# Editing a minibinder against a peptidase M43 domain

Our target is the Peptidase M43 pregnancy-associated plasma-A domain-containing protein.

Target sequence: MKFGLYTTIISALALICCSKPSEPEVVCGTRELNITKDAAVSQFFNLQNSFLSALPSTVYINVYIHVIKSTSGAADVTTSQINQQMDVLNAAFAASGFQFTLLSSTEVVNPSWYTVAYGSSEESLRKRALRRRTAKDLNMYFANIGGDLLGWATLPNEYSSDPKNDGVVILSQTVPGGSETNFNRGDTATHEVGHWLGLYHTFQGGCNENGGDFVLDTPAERTAASGCPTGRNTCTGAAFPGNDPINNYMDYTYDTCMSQFTPGQATRMKSLWGSYRAGQ

Starting binder: MFVDFNEKVTEEQLDEVVENIKTTFPNASEAAETLLRELKEEGQPTLADLNIALLEFMIENLDKLYPPEEREEVKEAFEELAKGFKKYKKENE

In silico complex, binder last:
């Protein structure tokens, strides 16, 4: 089980010194859990987990992409890259029983939306003007986001209180073939869509037997992994079997290191889809 | 195809859920057995029916399931979920 605290700090200025930090930076701005409510919801679904996980079904999700541009010139993301991004999503989620169909990709010229910052309510509100359809429809926003973040998402339980804010924001340079070195195979979008379907980070809760990402088959992990640190094991002892899940899409490792969701993650995503998205 | 909450739940599946309740919440074991009997008497529920009944059971038994300081937040979460399943049933009739 995992609990953790996240530190989001980008000292744009701190200063000065010549070296970059060697520790992982926060790459995802998705909010952390409300422990009481999220634990209760997770317990409720775990009462049914053994037979719900056996139900054979594919969830089909319609996707609306919004490419934000600063000028009327060429977009940062080409049509070919959008199609490759859809291929990446479908490959990553196929074993979990999700398939994505792109219904539209539109370009929007808006200089202030182009460089939206995480946590800026005004910039979030502006993207809300673009959102299409209902809880079951994925809206993805590609922009040149700031603050050293690669993306963020809203969680399923957030939809009903603010439907127009629901969706996934992605740094345009993380699409397949983009310029964001180590994060340019399209798995930033995979990671954020995992959040949009209800997954937490694999390091949520740290080395805590009683908490975590609420998925039983993800090994506990004390902190986010970066790079591809094969053999990393930050939660040792008999209570914490398994090495850190550095190949899981819900860690902070490089795209070349990411390769899987677990069966428990698949069950969680399908359960939360049914609970929060399919009926709205 | 997505998870079909209109599918019928078998008696074996009902038994499994009730056993999971008794394992997870031993203080609610007698109430869980009453729920099982009621669900079996009403015929085969759909999966949506089961989830609604489970959420109503959890709300009714909060004093056996959760410490007092958590009960209001937990109740809110379960009521939100139950509204979702009830809306699903209405739209898929």

Every structure and verdict here comes from computation, and no affinity was measured.

## 1. D4F/K87L/Y88W

We began with three binder edits. D4, in a loop, had no steady contact with the target, while in helix 4, K87 grazed target G279 and Y88 rested against it.

The variant was predicted to bind more tightly and became our reference. F4 now lay against target L55, L87 made no lasting contact, and W88 brushed target A278 and G279. Trading a charge for a ring beside an exposed leucine plausibly helped, though we cannot separate the three edits.

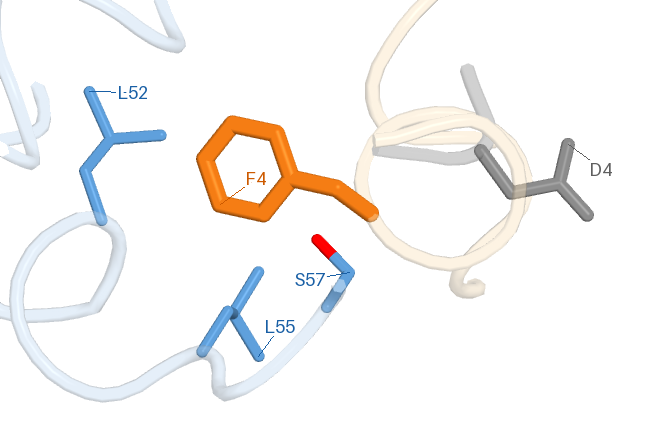
Binder edit D4F near target L52, L55 and S57, with the old side chain in gray, the new one in orange and target residues in blue. Here and below, any dashes link polar atoms that lie close in one sampled model; the text goes by what most predictions agree on, which may be fewer bonds.

## 2. V3S/E7Y/D49E/E73D

Binder V3, E7 and D49 had no regular partners on the target. E73, in helix 4, hydrogen-bonded to target N34 and leaned on T36 and K37.

These edits were predicted to improve binding, and all were carried forward. The shorter D73 lost the hydrogen bond but kept its packing, and S3 and E49 stayed clear. Y7 reached target L55, so a second aromatic ring on that greasy patch may explain the gain.

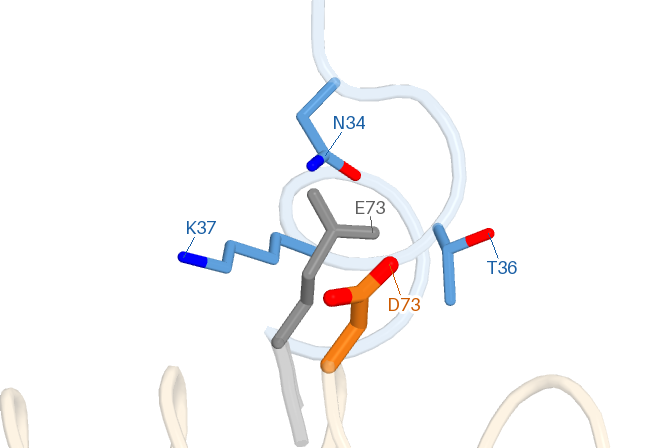
Binder edit E73D beside target N34, T36 and K37.

## 3. F4M/Y7M/N51K

By now, binder F4 touched target L52, L55, S57 and K270, and Y7 shared that L55. In helix 3, binder N51 met target F44 and hydrogen-bonded to Q48.

The combination was predicted to be damaging, so the reference stood. K51 preserved both interactions, but M4 kept only target L55, and M7 shifted to target A54. Flexible methionines probably covered this surface less well than rings, although the new lysine could also have contributed.

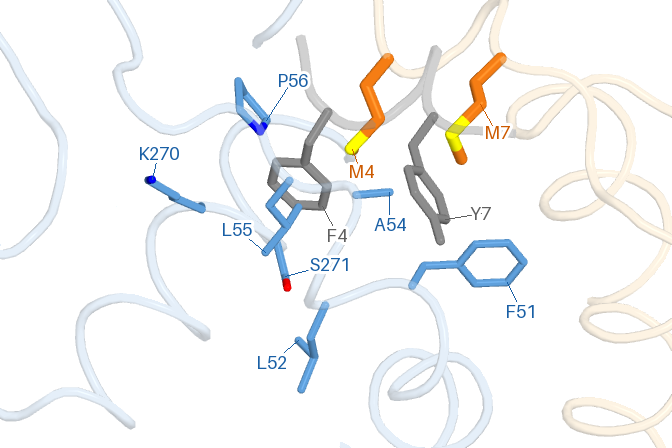
Binder edits F4M and Y7M near target F51, L52, A54, L55 and K270.

## 4. F5L/F57M

Binder F5 sat in the same loop, against target S271 and G274. F57, in helix 3, had no steady target contact.

This pair was predicted to bind far more tightly, and it became the reference. L5 retained only target G274, and M57 remained off the interface. Elsewhere, binder Y7 picked up target F51, and binder F85 reached G274. Perhaps the smaller side chains let their neighbors settle, but the contacts hardly explain so large an effect.

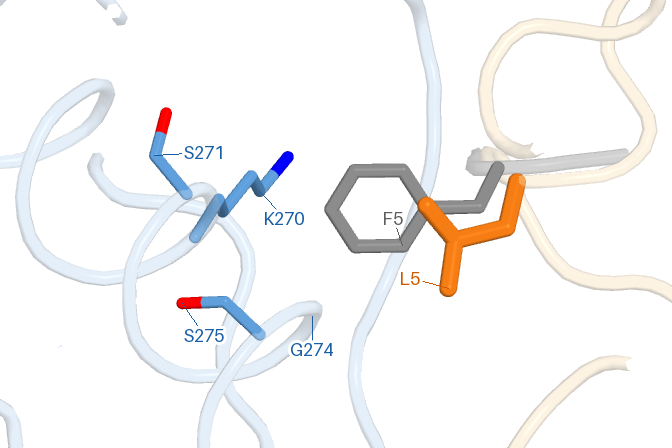
Binder edit F5L beside target K270, S271, G274 and S275.

## 5. S29K/L87K/W88Y/E91K

Next, consider the end of helix 4. Binder L87 rested on target Q280, W88 covered A278 and G279, and E91 formed a salt bridge with K136. Binder S29, in helix 2, made no contact.

Together, the edits were predicted to impair binding, and we kept the reference. K29 touched nothing, K87 moved to target G279, and Y88 retained the tryptophan's partners. K91 hydrogen-bonded to the target Q280 backbone but brought a positive charge close to K136. That repulsion is one possible cause, and the smaller ring at 88 is another.

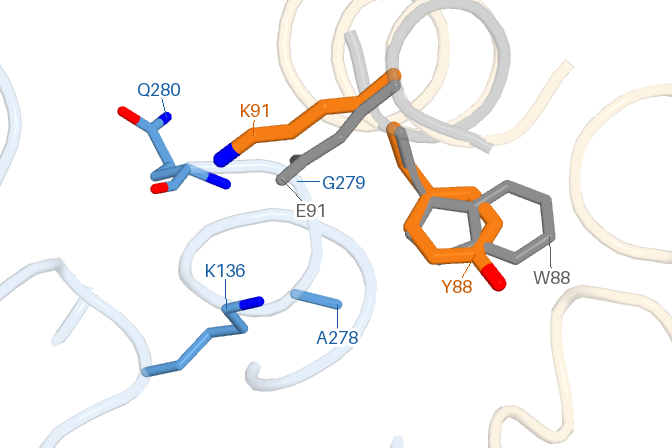
Binder edits W88Y and E91K near target K136, A278, G279 and Q280.

## 6. T34D/L54M

Binder L54, in helix 3, lay against target F44 and Q48, whereas T34, in helix 2, had no target partner.

Predicted binding was essentially unchanged, and neither edit was kept. D34 stayed clear, and M54 added target L47, while binder Y7 lost target F51. Methionine appeared to fill the leucine's hydrophobic role.

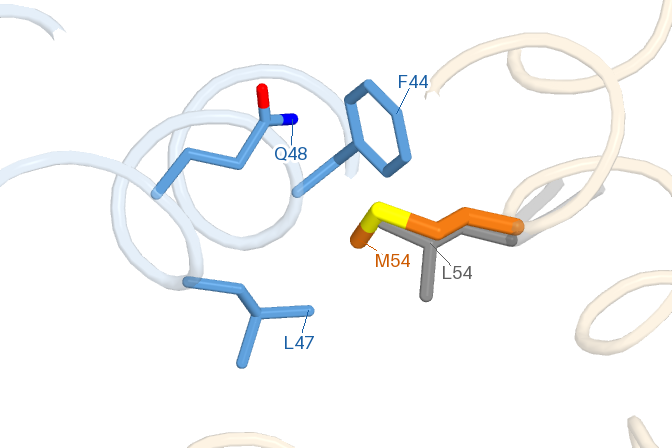
Binder edit L54M beside target F44, L47 and Q48.

## 7. F25W/F85L/L87M

Binder F25, in a loop, touched target Q43. In helix 4, F85 spanned target F45, G274 and S275, and L87 met Q280.

The set was predicted to be tolerated, leaving the reference in place. W25 extended to target L47, L85 kept only S275, and M87 held Q280. The gain and the losses may have canceled, or neither mattered much.

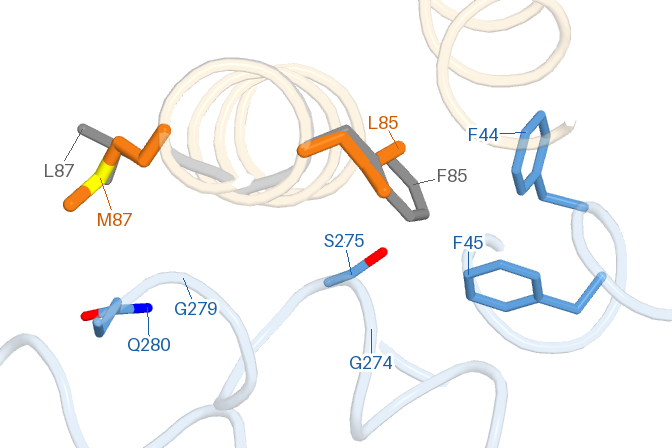
Binder edits F85L and L87M near target F45, G274, S275 and Q280.

## 8. F4L/L47W/L54T/Y66H

Here binder F4 touched target S57 and K270. In helix 3, binder L47 met target F51 and L52, and L54 met F44 and Q48. Binder Y66, in a loop, covered target A40 and hydrogen-bonded to Q43.

This variant was predicted to bind more weakly and was dropped. L4 moved to target F51, A54 and L55, while binder Y7 lost its hold on F51 and L55. W47 exchanged target L52 for S50, T54 lost Q48, and H66 kept its hydrogen bond but left A40. A displaced loop and thinner packing could both have cost something.

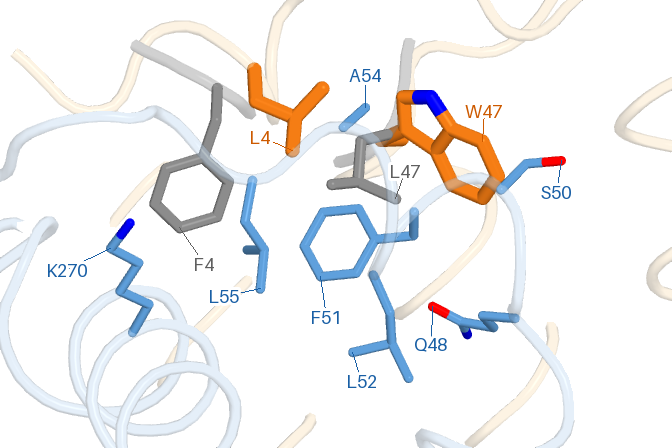
Binder edits F4L and L47W near target S50, F51, L52, A54, L55 and K270.

## 9. Q13E/L54M/A82L

Binder Q13, in helix 1, leaned on target F51, and L54 on F44 and Q48. Binder A82 had no steady contact.

The prediction barely moved, so the reference stayed. E13 still met target F51, M54 again added target L47, and L82 found no partner. Glutamate presumably packed much as the similarly shaped glutamine had.

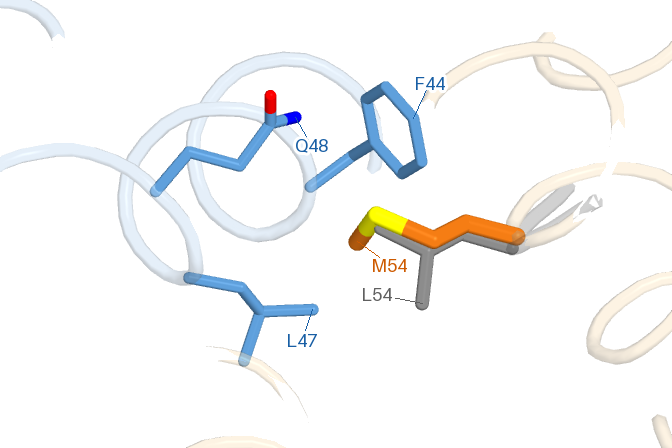
Binder edit L54M with target F44, L47 and Q48.

## 10. T10S/L54M

Here the edit at binder L54, over target F44 and Q48, was paired with one at T10, a loop residue without target contacts.

Both together were predicted to be neutral and were not adopted. S10 stayed off the target, and M54 reached target L47. Binder F4 and V9 also gained target V59 and F51, respectively, so more contacts did not necessarily mean a better prediction.

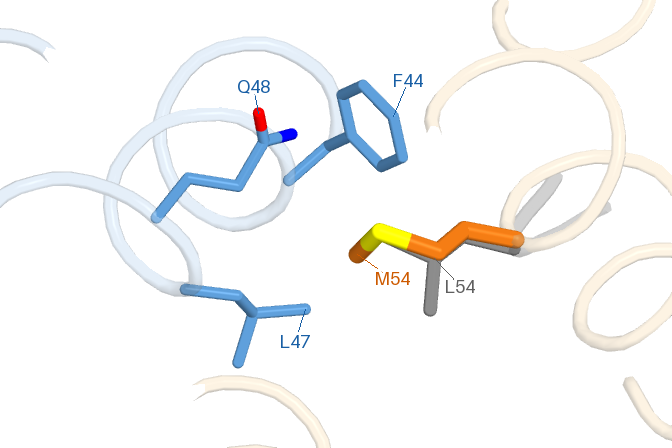
Target F44, L47 and Q48 around binder edit L54M.

## 11. L54M/L65A

Binder L65, in helix 3, had no lasting target contact, unlike L54 with its partners F44 and Q48.

Again the edits were predicted to be tolerated, and the reference remained. A65 made no contact, and M54 added target L47 as before. Several other binder residues already covered that leucine, which may be why reaching it brought no benefit.

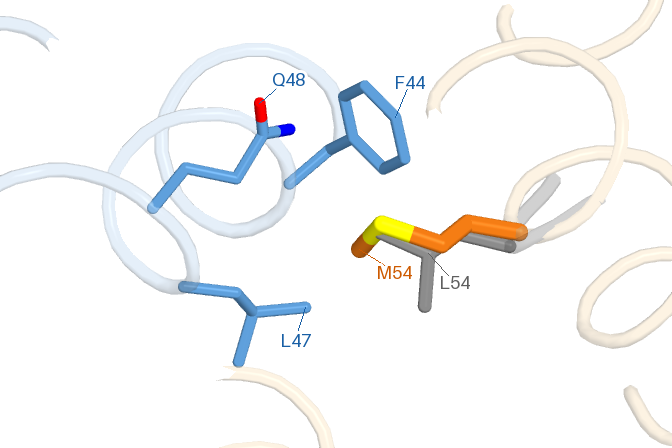
Binder position 54, edited as L54M, near target F44, L47 and Q48.

## 12. E16L/E91G

Binder E16, in helix 1, hydrogen-bonded to target S50, and E91 paired with target K136.

We saw no appreciable change in predicted binding and kept the reference. L16 only skimmed S50, and G91 lost contact altogether. Both polar links looked dispensable, perhaps because water competes for them. So in variant 5, losing the salt bridge was probably not the whole problem.

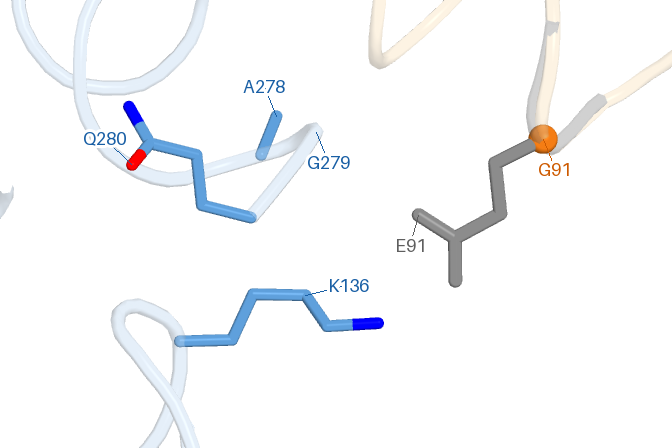
Binder edit E91G near target K136, A278, G279 and Q280.

## 13. N20V/E80R/L87R

Binder N20, in helix 1, packed against target L47 and hydrogen-bonded to its backbone. In helix 4, E80 grazed target K37 and Y276, and L87 rested on Q280.

These edits were predicted to be severely damaging and were discarded. V20 kept the packing but lost the hydrogen bond, and R87 only brushed target G279 and Q280. R80 met target Y276 and hydrogen-bonded to S160 and the N157 backbone, yet this did not rescue the variant. I would suspect the lost bond at 20 or the added positive charge near target K37, though neither was tested alone.

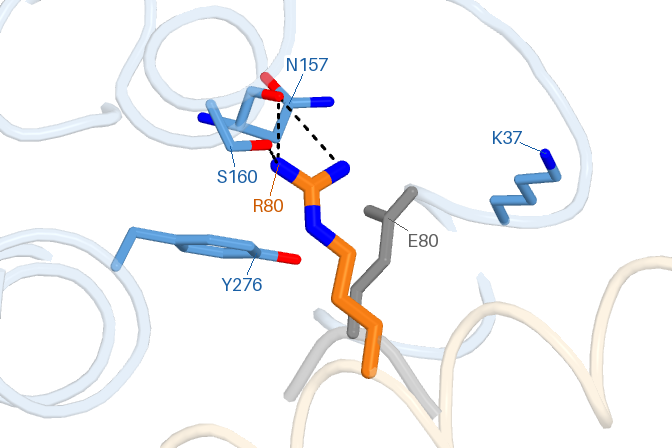
Binder edit E80R near target K37, N157, S160 and Y276.

## 14. I21M/T24L/L55I/W88Y

In helix 1, binder I21 touched target L47, and T24 skimmed that residue and Q43. Binder L55 met target F44, and W88 covered A278 and G279.

The variant was predicted to bind much more weakly, so it was set aside. M21 and L24 both lay on target L47, while I55 and Y88 kept the old partners. The contacts do not explain this drop, though side-chain shape may have mattered. W88Y had also appeared in variant 5, which made it a suspect without isolating it.

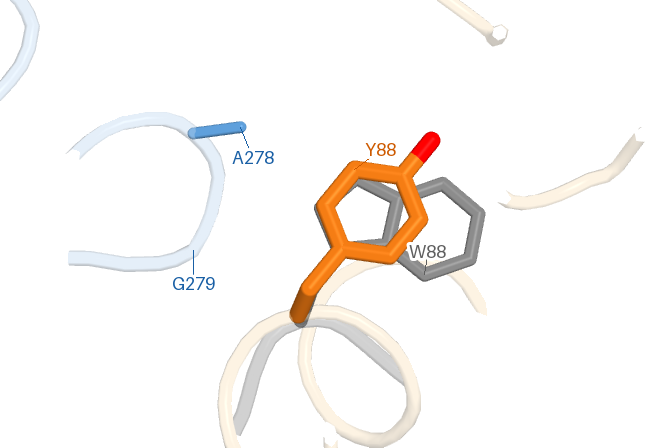
Binder edit W88Y beside target A278 and G279.

## What the predictions favor

The best design was variant 4, which also carried the edits of variants 1 and 2. It was predicted to bind far more tightly than the start, with a confidently modelled interface.

Final binder: MFSFLNYKVTEEQLDEVVENIKTTFPNASEAAETLLRELKEEGQPTLAELNIALLEMMIENLDKLYPPEEREDVKEAFEELAKGFKLWKKENE

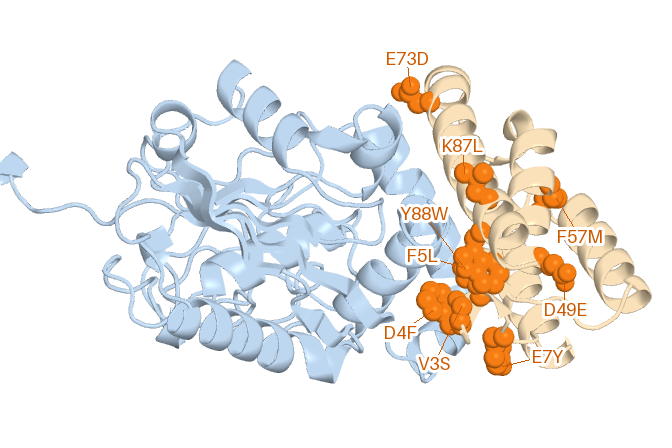
The final complex, with the target in pale blue, the binder in pale orange and side chains that differ from the start as orange spheres.

The predictions favor hydrophobic coverage of the target's helical face around F44, L47 and F51, supplied by binder I21, L47, L54, L55 and M58, with methionine also acceptable at 54. Binder L81 and F85 extend that coverage to target F45. In the binder's opening loop, they favor rings at 4 and 7, near target K270 and L55, and leucine at 5 together with methionine at 57. Tryptophan at binder 88 appears to suit target A278 and G279.

Among the binder's polar contacts, those worth preserving appear to be N20 to the target L47 backbone, N51 to Q48, Y66 to Q43 and E76 to K37, although none was tested alone. Those from binder E16 and E91 seem optional.

The predictions lean against giving up the rings at binder 4 and 7, shrinking W88, adding positive charge at 80, 87 or 91, or reshaping several side chains around target F44 and L47 at once. Each warning comes from combined edits, so take it as a lead to test.